# Mutational analysis of a nanobody designed against elongation factor P

The target was elongation factor P from Alphaproteobacteria, or possibly one domain of it: MALLDQGEYICALPGDASGSAWLEQDARDFTIIGGSSYRSGNSAGTYLMEGKQVTFTRGPMRGMKFMRLGSGILQEVGNDGKLGRLRCHRSGPVRN

The starting nanobody, numbered sequentially along its chain, was: EVQLVESGGGLVQAGGSLRLSCVASGIIISKHIMAWYRQPPGNERDWVATIRGERLNYADSVKGRFTVSRDNAKNTLYLQMNSLEPEDTATYYCWDFLKNIWGQGTLVTVSS

A model of the two together, with the target as the first chain:
Amino acid sequence: MALLDQGEYICALPGDASGSAWLEQDARDFTIIGGSSYRSGNSAGTYLMEGKQVTFTRGPMRGMKFMRLGSGILQEVGNDGKLGRLRCHRSGPVRN
Amino acid sequence: EVQLVESGGGLVQAGGSLRLSCVASGIIISKHIMAWYRQPPGNERDWVATIRGERLNYADSVKGRFTVSRDNAKNTLYLQMNSLEPEDTATYYCWDFLKNIWGQGTLVTVSS
Repeated sequence: MALLDQGEYICALPGDASGSAWLEQDARDFTIIGGSSYRSGNSAGTYLMEGKQVTFTRGPMRGMKFMRLGSGILQEVGNDGKLGRLRCHRSGPVRN
Repeated sequence: EVQLVESGGGLVQAGGSLRLSCVASGIIISKHIMAWYRQPPGNERDWVATIRGERLNYADSVKGRFTVSRDNAKNTLYLQMNSLEPEDTATYYCWDFLKNIWGQGTLVTVSS
């Protein structure tokens, strides 16, 4: 059973090429903790990783899908199976 | 075209120090989320540190020993590595989160 690297993840959309390069999406930030668990805000939930595909199965991010591009790097996958614009990356250790 | 070029790697004895550089072109690094990753031999790349605006975050394994900084005039990201250990042996990469662009990597070998 594959698990994501534990730690704090932030999520952002790309900005335009001439200005700020990102648009932060704070409501989508989360922390991966042990046992296929995550925390977002004051709530917790679970995820499942099958190969490179990550599906959030419970909690505030339920239904979101990502493709793991590397250690601590996730790219959103839309319901149509195409890559979305949202990217999340590990930005810190696990915090209590 | 966006390019990231790492340099400064080499062979160093345990307890030593190195400073890595990542020179960027095609982006303004102060406006991007930038990170250092490392790939130990036979393993996938692993997160080392992230700089986002003025926030710095470090993996627990390097906290207190490694420091990220940048020089905006030179559009260069730095990784100062102190108190190096053999477990720090890896190819070190800088990474631009928003463009998903990696540098070519620079090899750091820490001998006992």

All structures and binding effects described here were predicted by computation rather than measured.

## Trial 1: R52Y

The R52Y variant was predicted to bind worse than the starting design, which remained the reference (the best design so far). The binder could not be placed reliably on the target with either arginine or tyrosine at this CDR2 position, so no contacts were available to explain the difference.

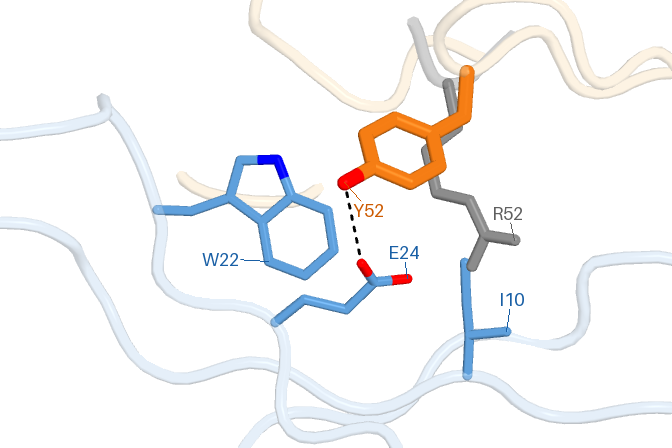
Close-up of R52Y, with the old side chain in gray, the new one in orange, and target residues Ile10, Trp22 and Glu24 in blue. Each close-up shows one of several predicted models, with close polar atoms joined by dashes; the text follows the consensus of the predictions, so the two can differ.

## Trial 2: H32S

Introducing H32S into CDR1 greatly increased the predicted affinity, and this variant became the reference. The previously uncertain complex now had a well-defined arrangement, in which Ser32 only grazed target Trp22. So slight a contact was unlikely to account for the gain. More plausibly, the smaller side chain allowed the loop and its neighbors to settle against the target.

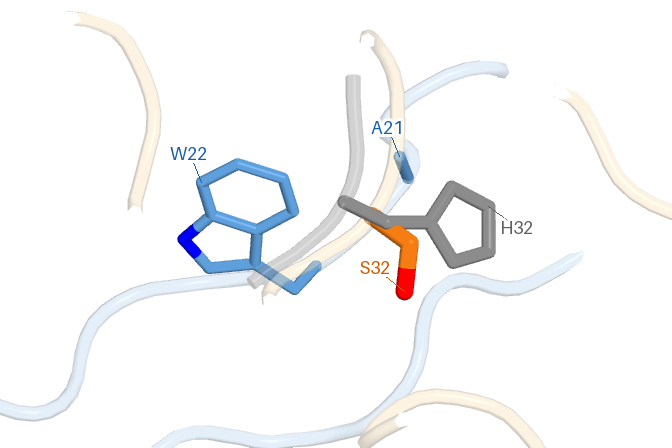
Close-up of H32S with target residues Ala21 and Trp22.

## Trial 3: N100G

The N100G variant was modeled as binding far less tightly than the reference and was discarded. Asn100, in CDR3, had made marginal contact with target Leu69, Ile73 and Arg87, whereas the glycine variant had no dependable binding mode. Removing the side chain may have cost those contacts while also making the loop too flexible to hold its shape.

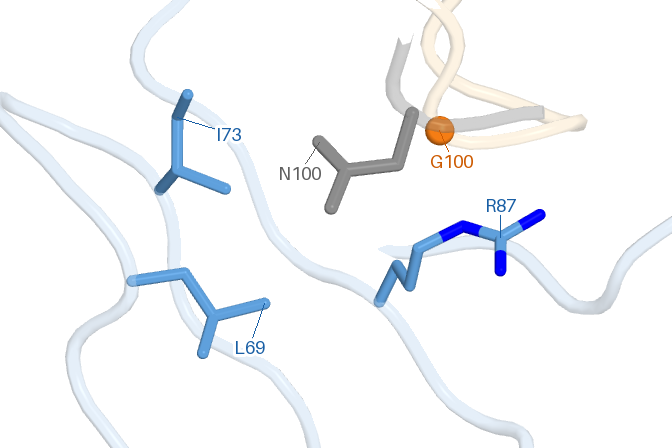
Close-up of N100G with target residues Leu69, Ile73 and Arg87.

## Trial 4: T50L

Our model estimated that T50L sharply diminished binding, so threonine was retained. Thr50, in CDR2, had formed a hydrogen bond to the backbone of Arg90 in a target strand. With leucine, the binder's placement became uncertain. Leucine lacks a hydroxyl group and is bulkier, so it probably both removed the bond and hindered close approach to the strand.

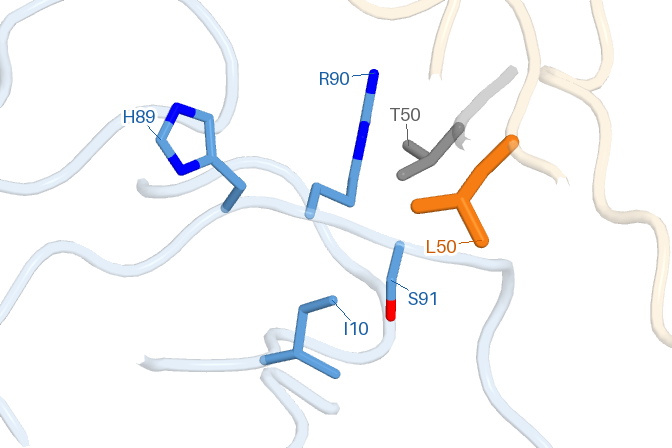
Close-up of T50L with target residues His89, Arg90 and Ser91.

## Trial 5: F97L

The F97L variant was dropped, as its predicted binding was much worse. Phe97, in CDR3, had rested against target Ala12, Leu13, Pro14, Arg87 and His89, with its backbone hydrogen-bonded to Arg87. No reliable complex emerged with leucine. Hydrophobicity alone therefore seemed insufficient, perhaps because a branched side chain could not reproduce the fit of the flat ring.

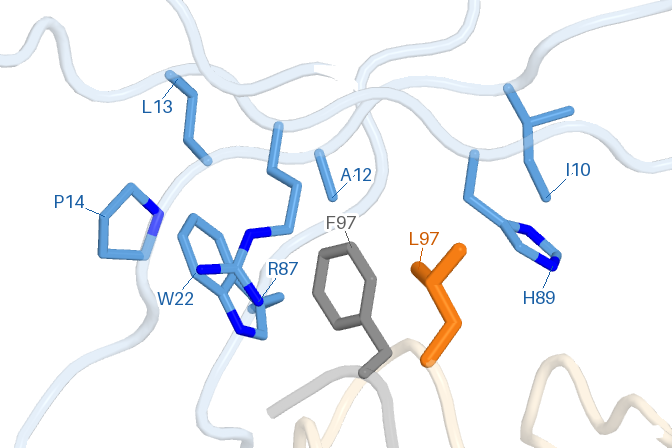
Close-up of F97L with target residues Ala12, Leu13, Pro14, Arg87 and His89.

## Trial 6: R52I

Introducing R52I greatly decreased the computed affinity, and the mutation was rejected. In the reference, Arg52 lay against target Ile10 and Trp22 and formed a salt bridge with target Glu24. The isoleucine variant had no well-defined orientation. Arginine appeared to suit this mixed surface because it offered both a long stem for packing and a positive tip, whereas isoleucine is short and uncharged.

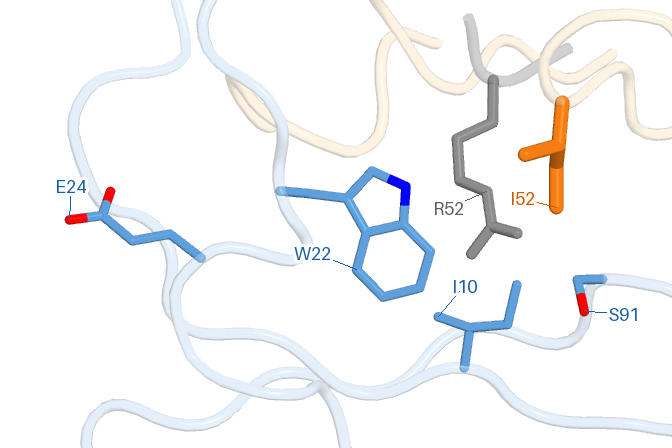
Close-up of R52I with target residues Ile10, Trp22, Glu24 and Ser91.

## Trial 7: R52L

The R52L variant was predicted to bind far less tightly than the reference, which still carried H32S alone. The arginine's contacts with target Ile10, Trp22 and Glu24 again gave way to an unresolved interface. Leucine branches farther from the backbone than isoleucine, so their shared outcome pointed to the loss of charge or reach more than to a particular branching pattern.

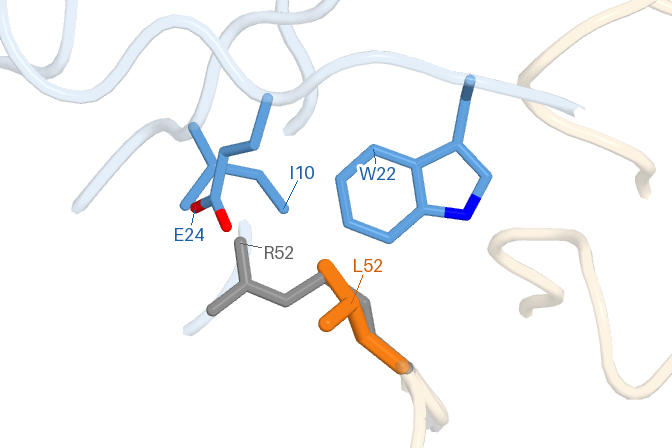
Close-up of R52L with target residues Ile10, Trp22 and Glu24.

## Trial 8: I33L

Our model estimated that I33L severely weakened binding, and it was not kept. Ile33, in CDR1, had packed against the rings of target Trp22 and His89, but the leucine variant could not be positioned with confidence. Since the two residues are isomers of similar hydrophobicity, the likely cause was shape, either in the fit against the rings or in the backbone conformation each favored.

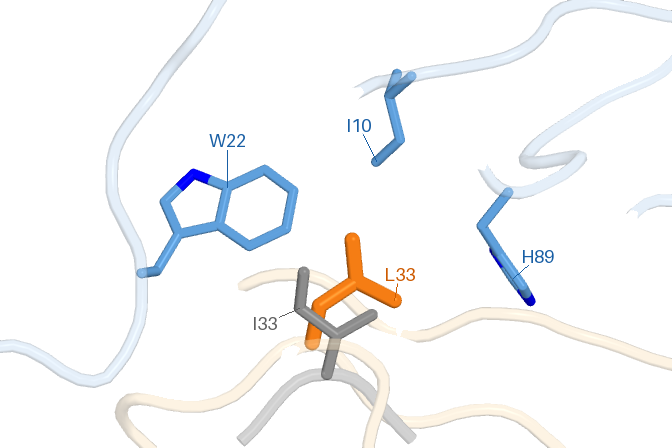
Close-up of I33L with target residues Ile10, Trp22 and His89.

## Trial 9: L98N

The L98N variant was predicted to bind far better and was kept, making H32S+L98N the reference. Leu98, in CDR3, had leaned on target Pro14 and Ala21. Asn98 instead packed against target Gly15 and hydrogen-bonded to that residue's backbone, while its own backbone bonded to target Arg87.

Elsewhere, binder Lys31 gained packing against target Ala21, and binder Phe97 against target Trp22. A small amide can satisfy exposed backbone groups as leucine cannot, and here it may have drawn both CDR1 and CDR3 closer to the target loop.

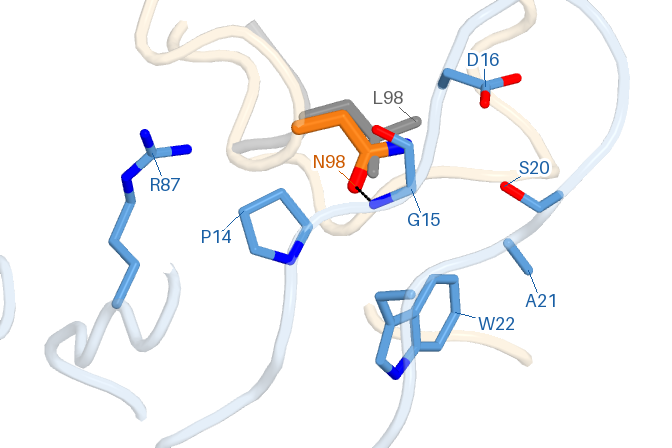
Close-up of L98N with target residues Pro14, Gly15, Ala21, Trp22 and Arg87.

## Trial 10: S32R

Introducing S32R greatly lowered the predicted affinity, leaving the reference unchanged. Arg32, like serine, only brushed target Trp22, but other contacts shifted. Binder Tyr37 and Asn98 gained hydrogen bonds to the backbones of target Ser71 and Ala21, respectively. Meanwhile, the binder lost the packing of Lys31 on target Ala21 and of Phe97 on target Trp22, along with the bond from Asn98 to target Gly15. The larger residue apparently disturbed a fit that the new bonds could not replace.

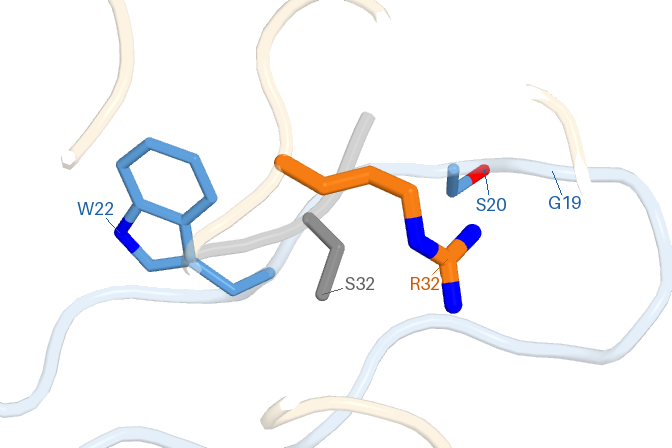
Close-up of S32R with target residues Gly19, Ser20 and Trp22.

## Trial 11: S32H

The S32H variant, which restored the original residue, was computed to bind far less tightly than the reference and was set aside. Contact with target Trp22 stayed marginal. As with arginine, however, binder Lys31 and Phe97 lost their packing on target Ala21 and Trp22, and Asn98 lost its bond to target Gly15. The repeated pattern suggested that position 32 needed to be small for the sake of nearby contacts.

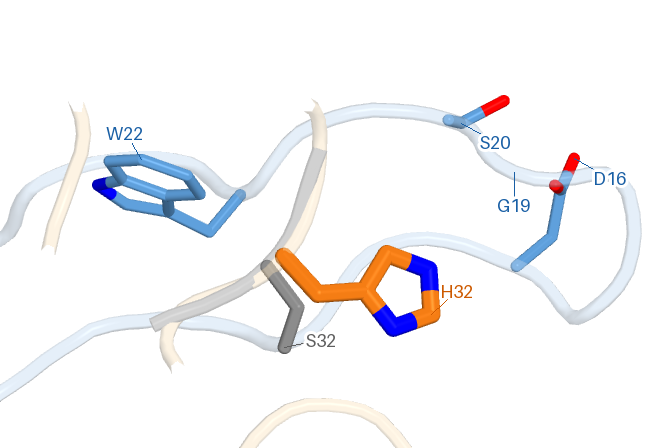
Close-up of S32H with target residues Asp16, Gly19, Ser20 and Trp22.

## Trial 12: G53R

Our model estimated that G53R did not appreciably change binding, so glycine stayed. Gly53, in CDR2, had scarcely reached target Trp22, whereas Arg53 packed against it and formed a salt bridge with target Glu24. The contacts alone did not explain the lack of benefit. Possibly the cost of ordering and desolvating arginine offset them, particularly as binder Arg52 already engaged the same glutamate.

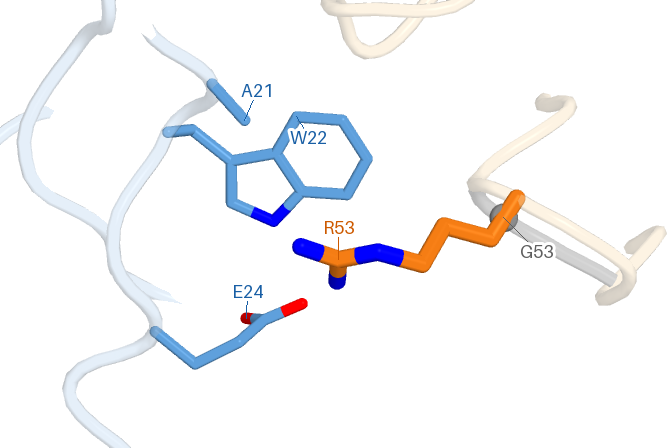
Close-up of G53R with target residues Ala21, Trp22 and Glu24.

## Trial 13: S30F

The S30F variant showed neither a clear gain nor a clear loss in predicted binding and was not adopted. Both serine and phenylalanine at this CDR1 position made only glancing contact with target Trp22, although the mutation cost binder Lys31 its packing on target Ala21. The site seemed too peripheral for an aromatic ring to find a useful partner.

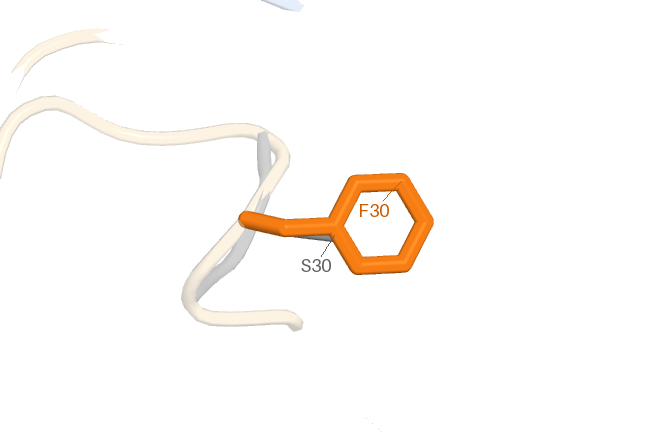
Close-up of S30F, with no target residue near enough to be drawn.

## Trial 14: R52W

Introducing R52W steeply reduced the modeled affinity, and arginine was retained. In place of packing on target Ile10 and Trp22 and a salt bridge to target Glu24, there was no trustworthy binding geometry. Tryptophan offers ample surface but no charge. Together with the tyrosine, isoleucine and leucine results, this suggested that the site needed a flexible, positively charged side chain.

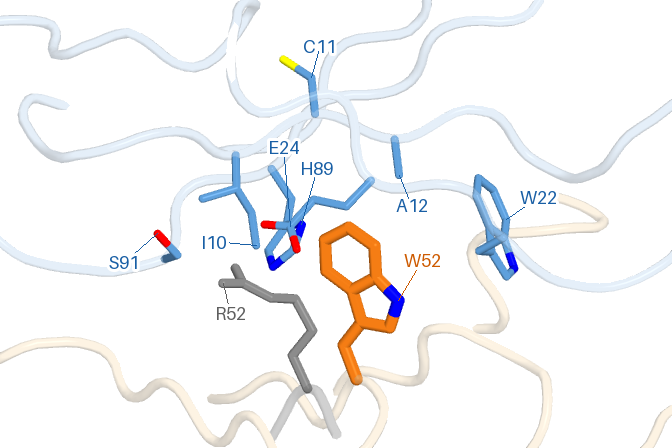
Close-up of R52W with target residues Ile10, Trp22, Glu24 and His89.

## Trial 15: F97Y

The F97Y variant was predicted to bind much less tightly than the reference and was rejected. Tyr97 preserved the packing on target Ala12, Pro14, Arg87 and His89, as well as its main-chain bond to Arg87. It added hydrogen bonds to the backbones of target Ala12 and Arg87, but no longer packed against target Trp22. Accommodating the hydroxyl may have displaced the ring or carried a desolvation cost greater than the new bonds repaid.

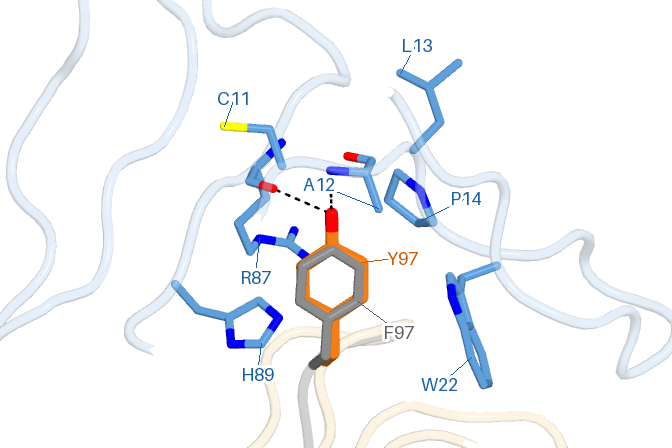
Close-up of F97Y with target residues Ala12, Pro14, Trp22, Arg87 and His89.

## Trial 16: N100H

Our model estimated that N100H boosted binding, and H32S+L98N+N100H became the reference. Asn100 had packed against target Arg87 in the preceding reference, whereas His100 lay against target Leu69 and Ile73. The imidazole ring probably offered these hydrophobic strand residues a broader surface than the amide could, consistent with the poor result when glycine left no side chain at all.

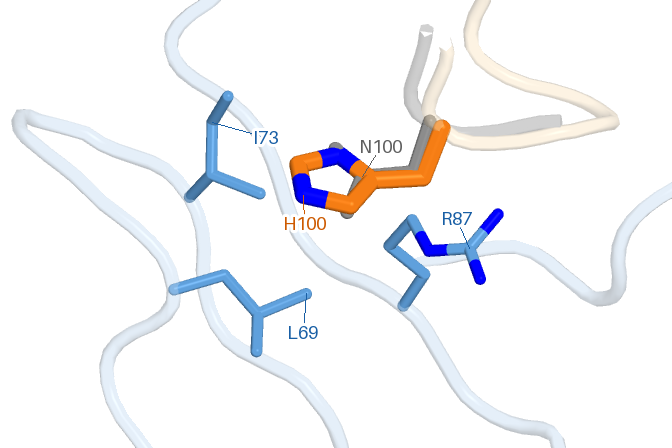
Close-up of N100H with target residues Leu69, Ile73 and Arg87.

## Trial 17: S30V

Introducing S30V left the predicted affinity essentially unchanged, and it was not carried forward. Valine, like serine, merely skimmed target Trp22. A hydrogen bond appeared between binder Trp47 and the backbone of target Arg90, without evident benefit. As with phenylalanine, the result implied that position 30 was tolerant because it contributed little to the interface.

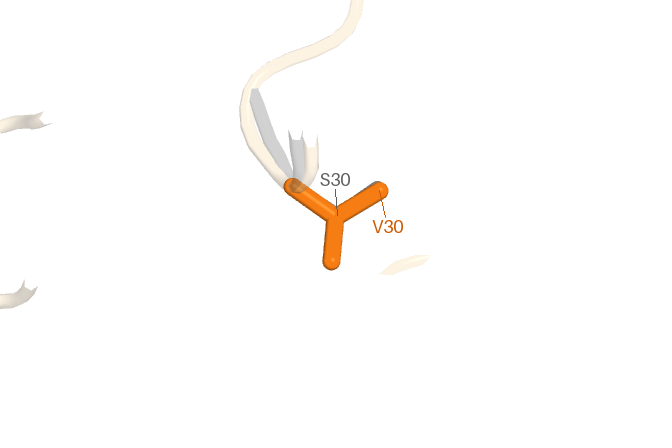
Close-up of S30V, with no target residue close enough to appear.

## Trial 18: F97N

The F97N variant was predicted to bind worse and was dropped. Asn97 kept its backbone hydrogen bond to target Arg87 but lost the ring's packing on target Ala12, Pro14, Trp22, Arg87 and His89. Binder Asn98 also lost its main-chain bond to target Arg87. A small polar residue presumably left this site underfilled. The contacts did not explain why the penalty was milder than for leucine or tyrosine, although each was compared with a different reference.

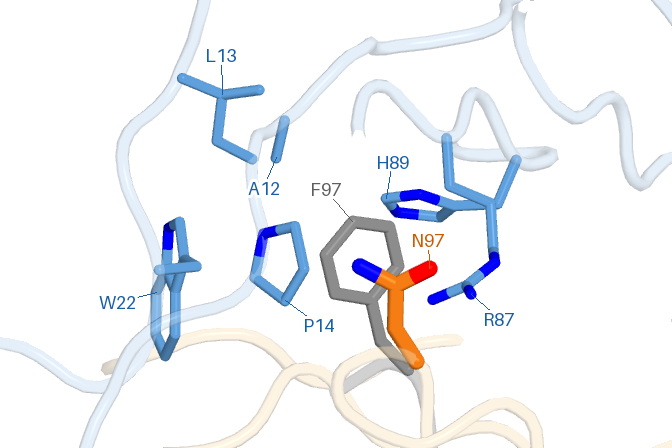
Close-up of F97N with target residues Ala12, Pro14, Trp22, Arg87 and His89.

## The final design

The best design overall was H32S+L98N+N100H, with the sequence: EVQLVESGGGLVQAGGSLRLSCVASGIIISKSIMAWYRQPPGNERDWVATIRGERLNYADSVKGRFTVSRDNAKNTLYLQMNSLEPEDTATYYCWDFNKHIWGQGTLVTVSS

It was predicted to bind far better than the starting nanobody, and its interface was modeled with confidence.

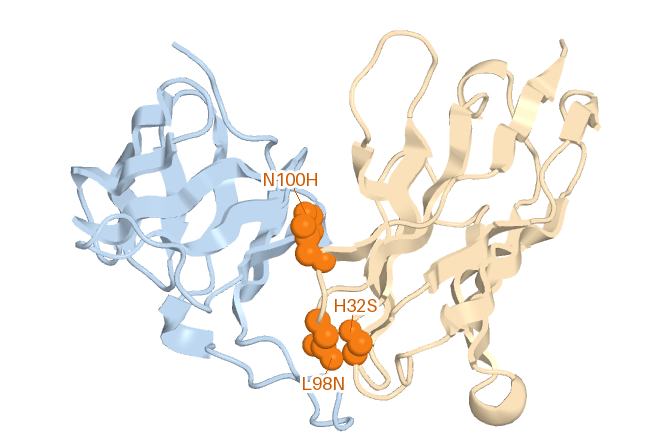
The whole final complex, with the target in pale blue, the binder in pale orange, and the side chains changed by H32S+L98N+N100H as orange spheres.

## What the predictions favored against this target

In CDR3, the predictions favored phenylalanine at position 97, against target Ala12, Pro14, Trp22, Arg87 and His89. Beside it, they preferred a small hydrogen-bonding residue, Asn98, for the backbone of target Gly15, and a ring, His100, for target Leu69 and Ile73. In CDR1, they favored a small residue at position 32 and isoleucine at 33, against target Trp22 and His89. In CDR2, the preferred residues were Thr50, with a hydroxyl for the backbone of target Arg90, and Arg52, which combined packing with a salt bridge to target Glu24.

Binder Tyr37, Trp95 and Trp102 also gathered around target Ile73, and binder Trp47 lay along target Arg90 to Gly92. Binder Asp46 and Lys63 sat near like charges on target Asp5 and Arg95, respectively. None of these positions was mutated, so their importance remained untested.

The predictions disfavored bulk at binder position 32, glycine at 100, leucine at 33, 50 or 98, and every replacement tried for Arg52 or Phe97. Mutations at 30 and 53 made little difference. Overall, predicted binding appeared to depend on precise fit, since even conservative substitutions were costly at the main contacts, and added hydrogen bonds or salt bridges did not by themselves ensure a gain.